# A nanobody against YdfG

The target is the NADP-dependent 3-hydroxy acid dehydrogenase YdfG, and the binder is a 119-residue nanobody. Nothing here has been made or assayed: all structures and binding effects are computed. Numbering runs sequentially along each chain, not by an antibody scheme.

Target sequence: MTSTTTPPQTSTETSTDTSATGRTGLGTVLITGGSSGLGAATVQAVLAAGGTPLVLDLARPSADLPEGAYAEVDLSDPRAAEQAVRDVVEANGGRLDGVLTAAGIDFPAPLDGIDGPSWEKIVMVNLFGTAAVARAALPYLKASHGRIVTVASTLGIKAVGDATAYCASKFGVVGFTRSLAAETAGQIGVTLLIPGGMHTHFFDDRDAQYKPGADAVLNRPEDTAAAVVFALSQPAGCEVRELVVASSVETSWP

Starting design: QVQLAETGGGLVQPGGARTLSCAASESISSMEAMGWYRQAPGKPRELVAEIESDGRTKYGDSLKGRFTISRDNAANTVNLQMNNLAPEDTALYYCNALRHIAMEMFSYWGQGTQVTVSS

Co-folded model of the target and the binder:
């Protein structure tokens, strides 16, 4: 009979709850690659939204983070990555609400111009590192009904030369993420992020004037990070499945 | 790092044709996109044509189908064929390349080649 009552307490709270954000409480968010690029921008976006970022990276983040919120780890070592996830989460209260797997590397070369271990390391960091972090985070995310955002690339949808390992790894992240979403449906949120190129390019203002689109072909990491926070902040039962974030003048996307 | 060199500019009569060529110091097959832009005096730089790694092309709105972009993998060049040139096509034409390395996109520009349509 309560369902026939016009203002159920939860539905009429929109006006009174407008003083409270519908996305407050990002909670604890683990970010791989959090010391540079998209990862670093997402650390800042999580802080600005009142969340608690935890960082896994080989390099120390520049952000002023509490002791224990950073762990140095090589994501090409899947067992070390899994253990680093568990350790950093347990050191910070044992709860994990979000994950962004933004770590990635590349060494451009034709296939016959890159040595095997270097080729393999790209796949280990980009794909195996993503899977290892997701695997170790999964029990925590299930417990919190949390969310994970994986990072592919436009080079996970289309390919270029001199990028066989990178493309293989990013095509692999697309497949991995879609499979994870299917098997965890209703338990956690899973978002595939497909960014176009992101770069803060040093540029003279006069050059920007000549072709504003030339520098704006690339997204700023902060714009992509805002989309990540949006995906991590969706209410229960609502899930951003796939998110393409690219410059508005980039028409190379299908 | 990537160097782009434009050739083929110069003076042309109205109604004439020109082919611009852009030679790259790295394999053009490694670029996510390459293209041509132009800038007339006192105007902003505008897209002329772009070709993507998969061969898809895009043209600026003002070109009315007169220009064609193509790749020549053997020569490692990206070419712009311009037909039925008019005085409003007078501009400095620049080659651009976009190279995706990890999660970063690098943009490279040539020095430009002048096309002048007389009259």

The starting design sits mostly on target loops. In CDR3, H100 rests against target L155 and I101 against target P108, while M103 reaches target L38, V151 and M198. CDR1 lies along target G161 and D162, and the binder's E32 and E52 both form salt bridges with target K158. Framework residues R45 and W109 meet target K211.

Each mutant is built from, and compared with, the best design so far, called the reference. Mutations always refer to the binder.

## CDR1 and CDR3

Under S30N and S107G together, predicted affinity for the target goes down. In the reference, S30 in CDR1 lies against target D162, and S107 in CDR3 only grazes target A214. The mutant has no reliable pose, so its contacts are unknown and neither mutation can be singled out.

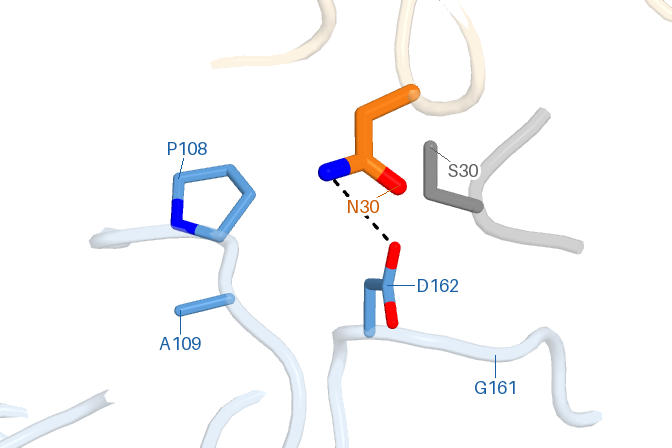
S30N is shown near target P108, G161 and D162, with the old side chain gray, the new one orange and target residues blue. In every panel, a dashed line is a polar contact in that particular model; the description keeps to bonds found in a majority of the models.

Per the model, the CDR3 pair A102T and M105W probably impairs recognition of the target. The backbone of A102 hydrogen-bonds to target D106 and Y166, and M105 fits against target G197 and L218. Both replacements add bulk and may crowd the loop, but the mutant's placement is too uncertain to tell.

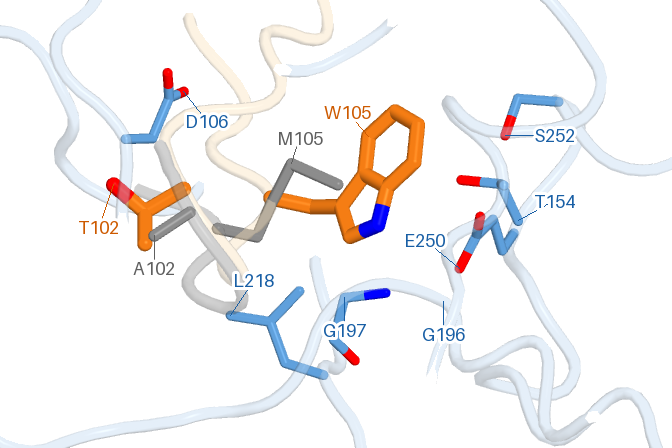
M105W and A102T are shown with target D106, T154, G197 and L218.

S30F is evaluated for its effect on binding, and the computed call is unfavorable. An aromatic ring replaces the small polar side chain beside target D162, and no dependable pose emerges. A large hydrophobic group may be a poor neighbor for that carboxylate.

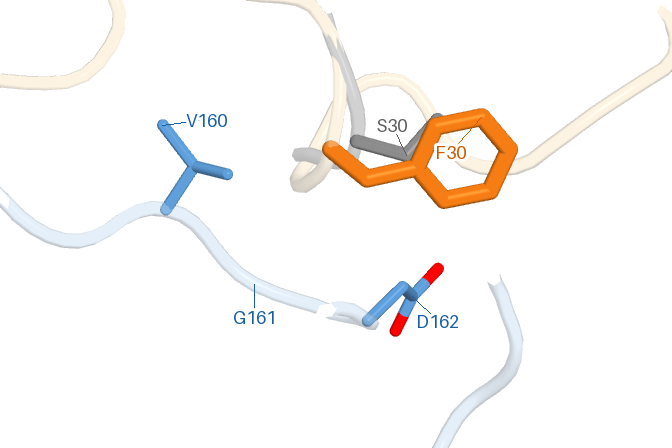
S30F is shown with target V160, G161 and D162.

With I101M, M103V and E104L in CDR3, the binder's predicted affinity falls. I101 normally contacts target P108, and E104 just brushes target M198. M103 fills space among target L38, V151 and M198, with a backbone hydrogen bond to the last. The mutant cannot be placed with confidence, leaving the cause unresolved.

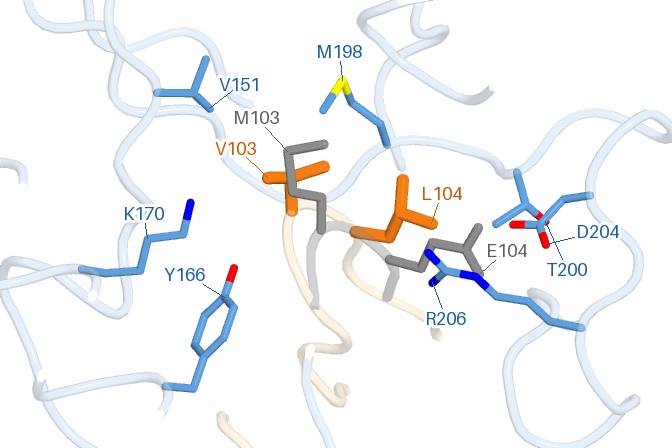
M103V and E104L are shown with target V151, Y166, M198 and T200.

## CDR2 and the CDR3 loop

Under E52D, modelled affinity goes up. E52 in CDR2 has a salt bridge with target K158, and it both rests on target S252 and hydrogen-bonds to its backbone. Aspartate keeps the charge but is one carbon shorter, retaining only light contact with S252. These contacts do not explain the gain. The mutant becomes the reference.

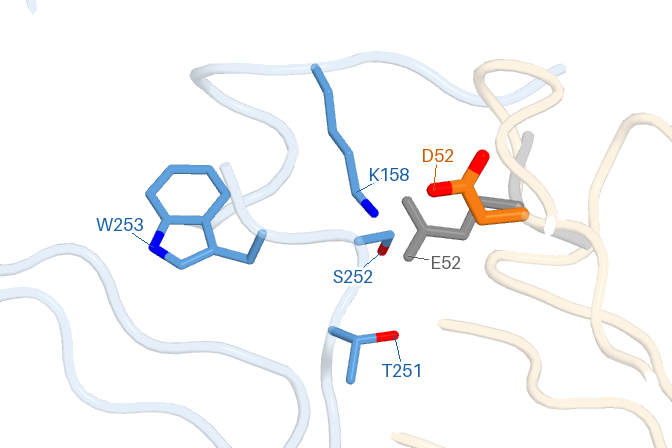
E52D is shown with target K158, T251, S252 and W253.

Per the model, the CDR3 combination H100L, M103N and S107F probably enhances recognition. L100 keeps the histidine's contact with target L155 but gives up target G196 and G197. N103 trades methionine's hydrophobic contacts for hydrogen bonds to target S153 and Y166, while keeping the backbone bond to target M198. Its own backbone also bonds to target Y166, and A102 loses its bonds to target D106 and Y166.

F107 lies against target F203, P212 and L218, where serine made no lasting contact. An amide between two hydroxyls and a ring on a hydrophobic patch are both plausible gains, though their shares cannot be separated. All three mutations enter the reference.

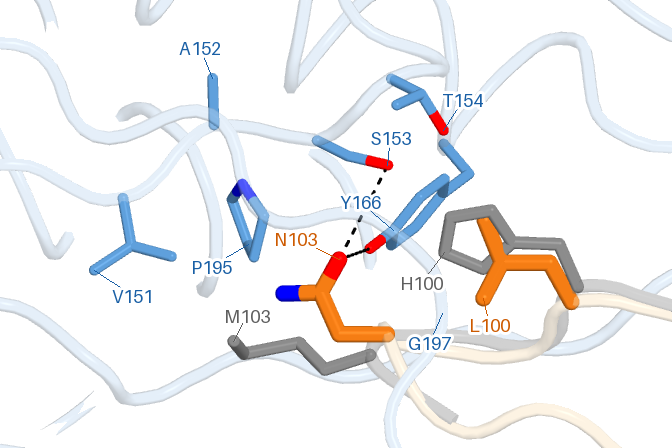
M103N and H100L are shown with target V151, S153, T154, Y166 and G197.

S27Q, A102W and F107Y are evaluated together, and the predicted effect on binding is strongly unfavorable. S27 in CDR1 hardly reaches target D162, A102 now sits against target I105, and F107 covers its hydrophobic patch. The mutant yields no trustworthy pose. Both threonine and tryptophan at 102 appear in poorer mutants, suggesting limited room, but neither is tried alone.

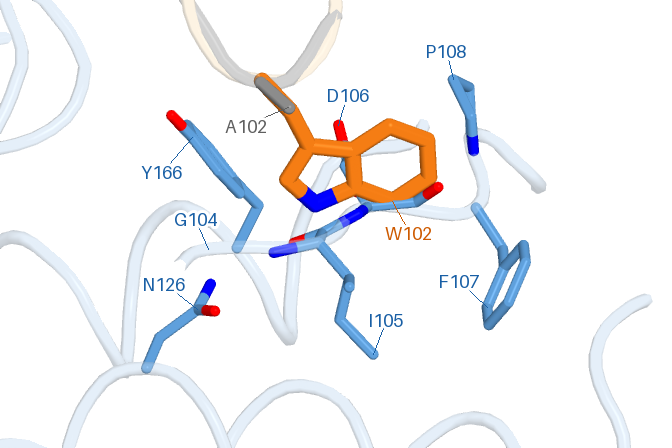
A102W, laid onto the reference pose, is shown with target I105, D106, P108 and Y166.

With D52Q and I101K, predicted affinity falls sharply. The reference has D52 against target S252 and I101 against target P108. One mutation removes a negative charge and lengthens the side chain, and the other puts a positive charge at a hydrophobic contact. Either could be costly, and there is no reliable pose to distinguish them.

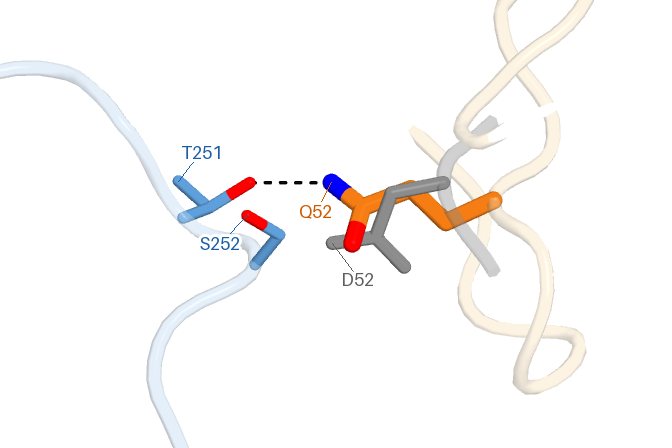
D52Q is shown with target T251 and S252.

## The surface around target K158 and P108

Under S29F and S53E, computed affinity goes down. Position 29 in CDR1 keeps its backbone hydrogen bond to target G161. In CDR2, S53 hydrogen-bonds to target K158, whereas E53 lies against target V160 and forms no salt bridge with the lysine. Framework Y37 also loses target P212. Placing a charge against valine may contribute, although S29F could matter too.

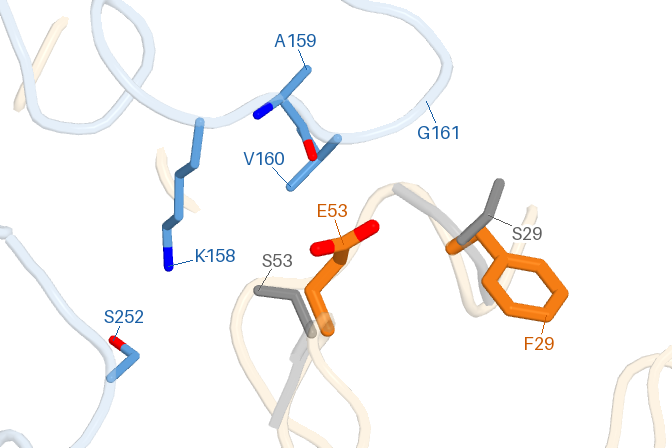
S53E and S29F are shown with target K158, V160 and G161.

Per the model, I101F probably impairs recognition severely. Phenylalanine still contacts target P108, but the interface shifts elsewhere. The binder's R99 loses its salt bridge with target D162, and Y37 leaves target P212. In exchange, D54 pairs with target K158, K58 meets target T251, and E26 is no longer near the like charge of target D162. The ring may be too bulky to sit here without displacing the binder.

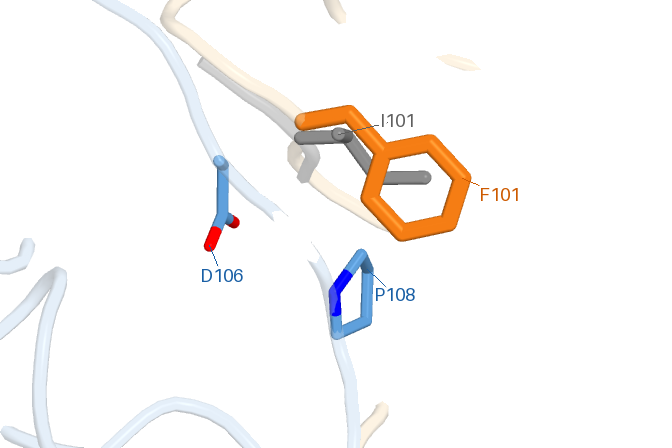
I101F is shown with target D106 and P108.

D54L is evaluated for its effect on binding, and the computed call is neutral. D54 in CDR2 only skims target K158 and S252, and leucine makes no persistent contact, so little seems to be at stake in this reference. Aspartate is retained.

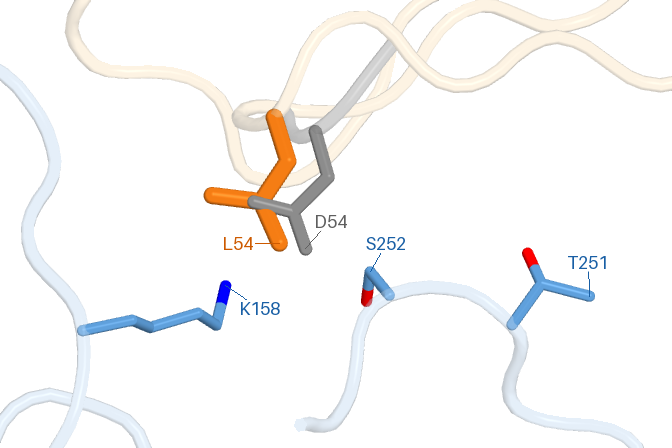
D54L is shown with target K158, T251 and S252.

With E32I, D52L and R99Y, expected affinity falls steeply. In CDR1, E32 pairs with target K158 and hydrogen-bonds to target S252, though it lies near negatively charged target E250. D52 rests on target S252, and R99 in CDR3 contacts target P108 and pairs with target D162. Removing three charges rules out both salt bridges, a plausible cause, but the mutant has no dependable pose to check.

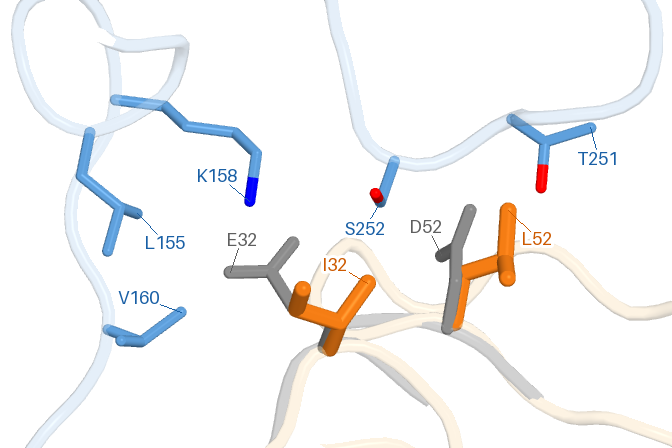
E32I and D52L, laid onto the reference pose, are shown with target L155, K158, V160 and S252.

Under E32Y and S53M, predicted affinity goes up. Y32 gives up the salt bridge to target K158 and the bond to target S252, but also removes the like charge beside target E250. It hydrogen-bonds to target T154 and E250 and nestles against both, as well as target L155. M53 exchanges a hydrogen bond to target K158 for packing along that lysine and target V160.

The binder's D54 now forms a salt bridge with target K158, although R56 comes near the same positive charge and Y37 loses target P212. Better packing and less repulsion at position 32 may explain the joint gain. Both mutations enter the reference.

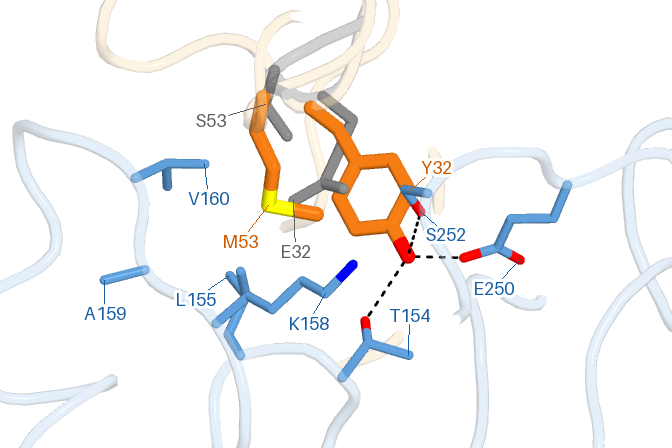
E32Y and S53M are shown with target T154, L155, K158, V160 and E250.

Per the model, S30Y probably impairs recognition. Tyrosine keeps the contact with target D162 and adds target P108. However, the binder's K58 loses a hydrogen bond to the backbone of target V249, and M105 loses target L218. As with phenylalanine, bulk at 30 may disturb how the binder sits. Serine stays.

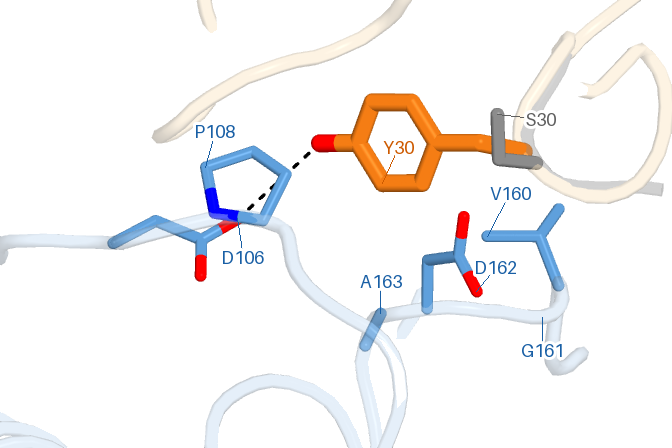
S30Y is shown with target P108, G161 and D162.

## What the target wants

The best design carries E32Y, E52D, S53M, H100L, M103N and S107F. It is predicted to bind far better than the start, with moderate confidence in the modelled interface.

Final design: QVQLAETGGGLVQPGGARTLSCAASESISSMYAMGWYRQAPGKPRELVAEIDMDGRTKYGDSLKGRFTISRDNAANTVNLQMNNLAPEDTALYYCNALRLIANEMFFYWGQGTQVTVSS

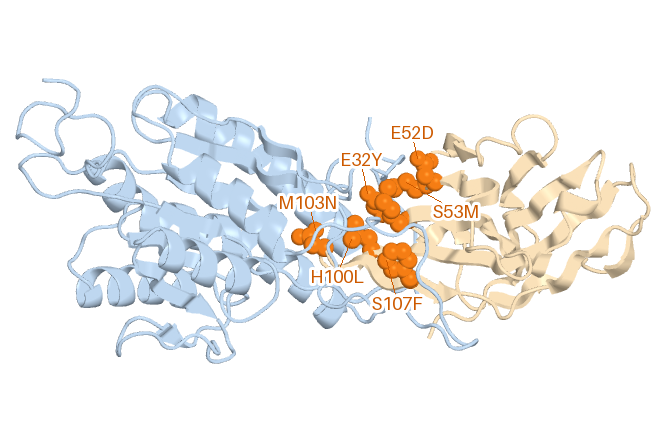
The final complex is shown with the target pale blue, the binder pale orange and side chains that differ from the start as orange spheres.

The predictions favor a CDR3 with a polar center and hydrophobic flanks. The binder's N103 bonds to target S153 and Y166, while L100, I101 and A102 meet target L155, P108 and I105 respectively. The binder's M105 and F107 cover target L218, and R99 pairs with target D162.

Around target K158, they favor a binder with tyrosine at 32 facing target T154 and E250, a short aspartate at 52, and methionine at 53 against target V160. D54 supplies the salt bridge in this arrangement. Of the accepted mutations, only E52D is supported on its own.

The clearest things to avoid in the binder are aromatic rings at 30 and phenylalanine at 101, which lower predicted affinity as single mutations. Larger residues at 102, glutamate at 53 and uncharged residues at 52 or 99 are also disfavored, though only on evidence from combined mutations.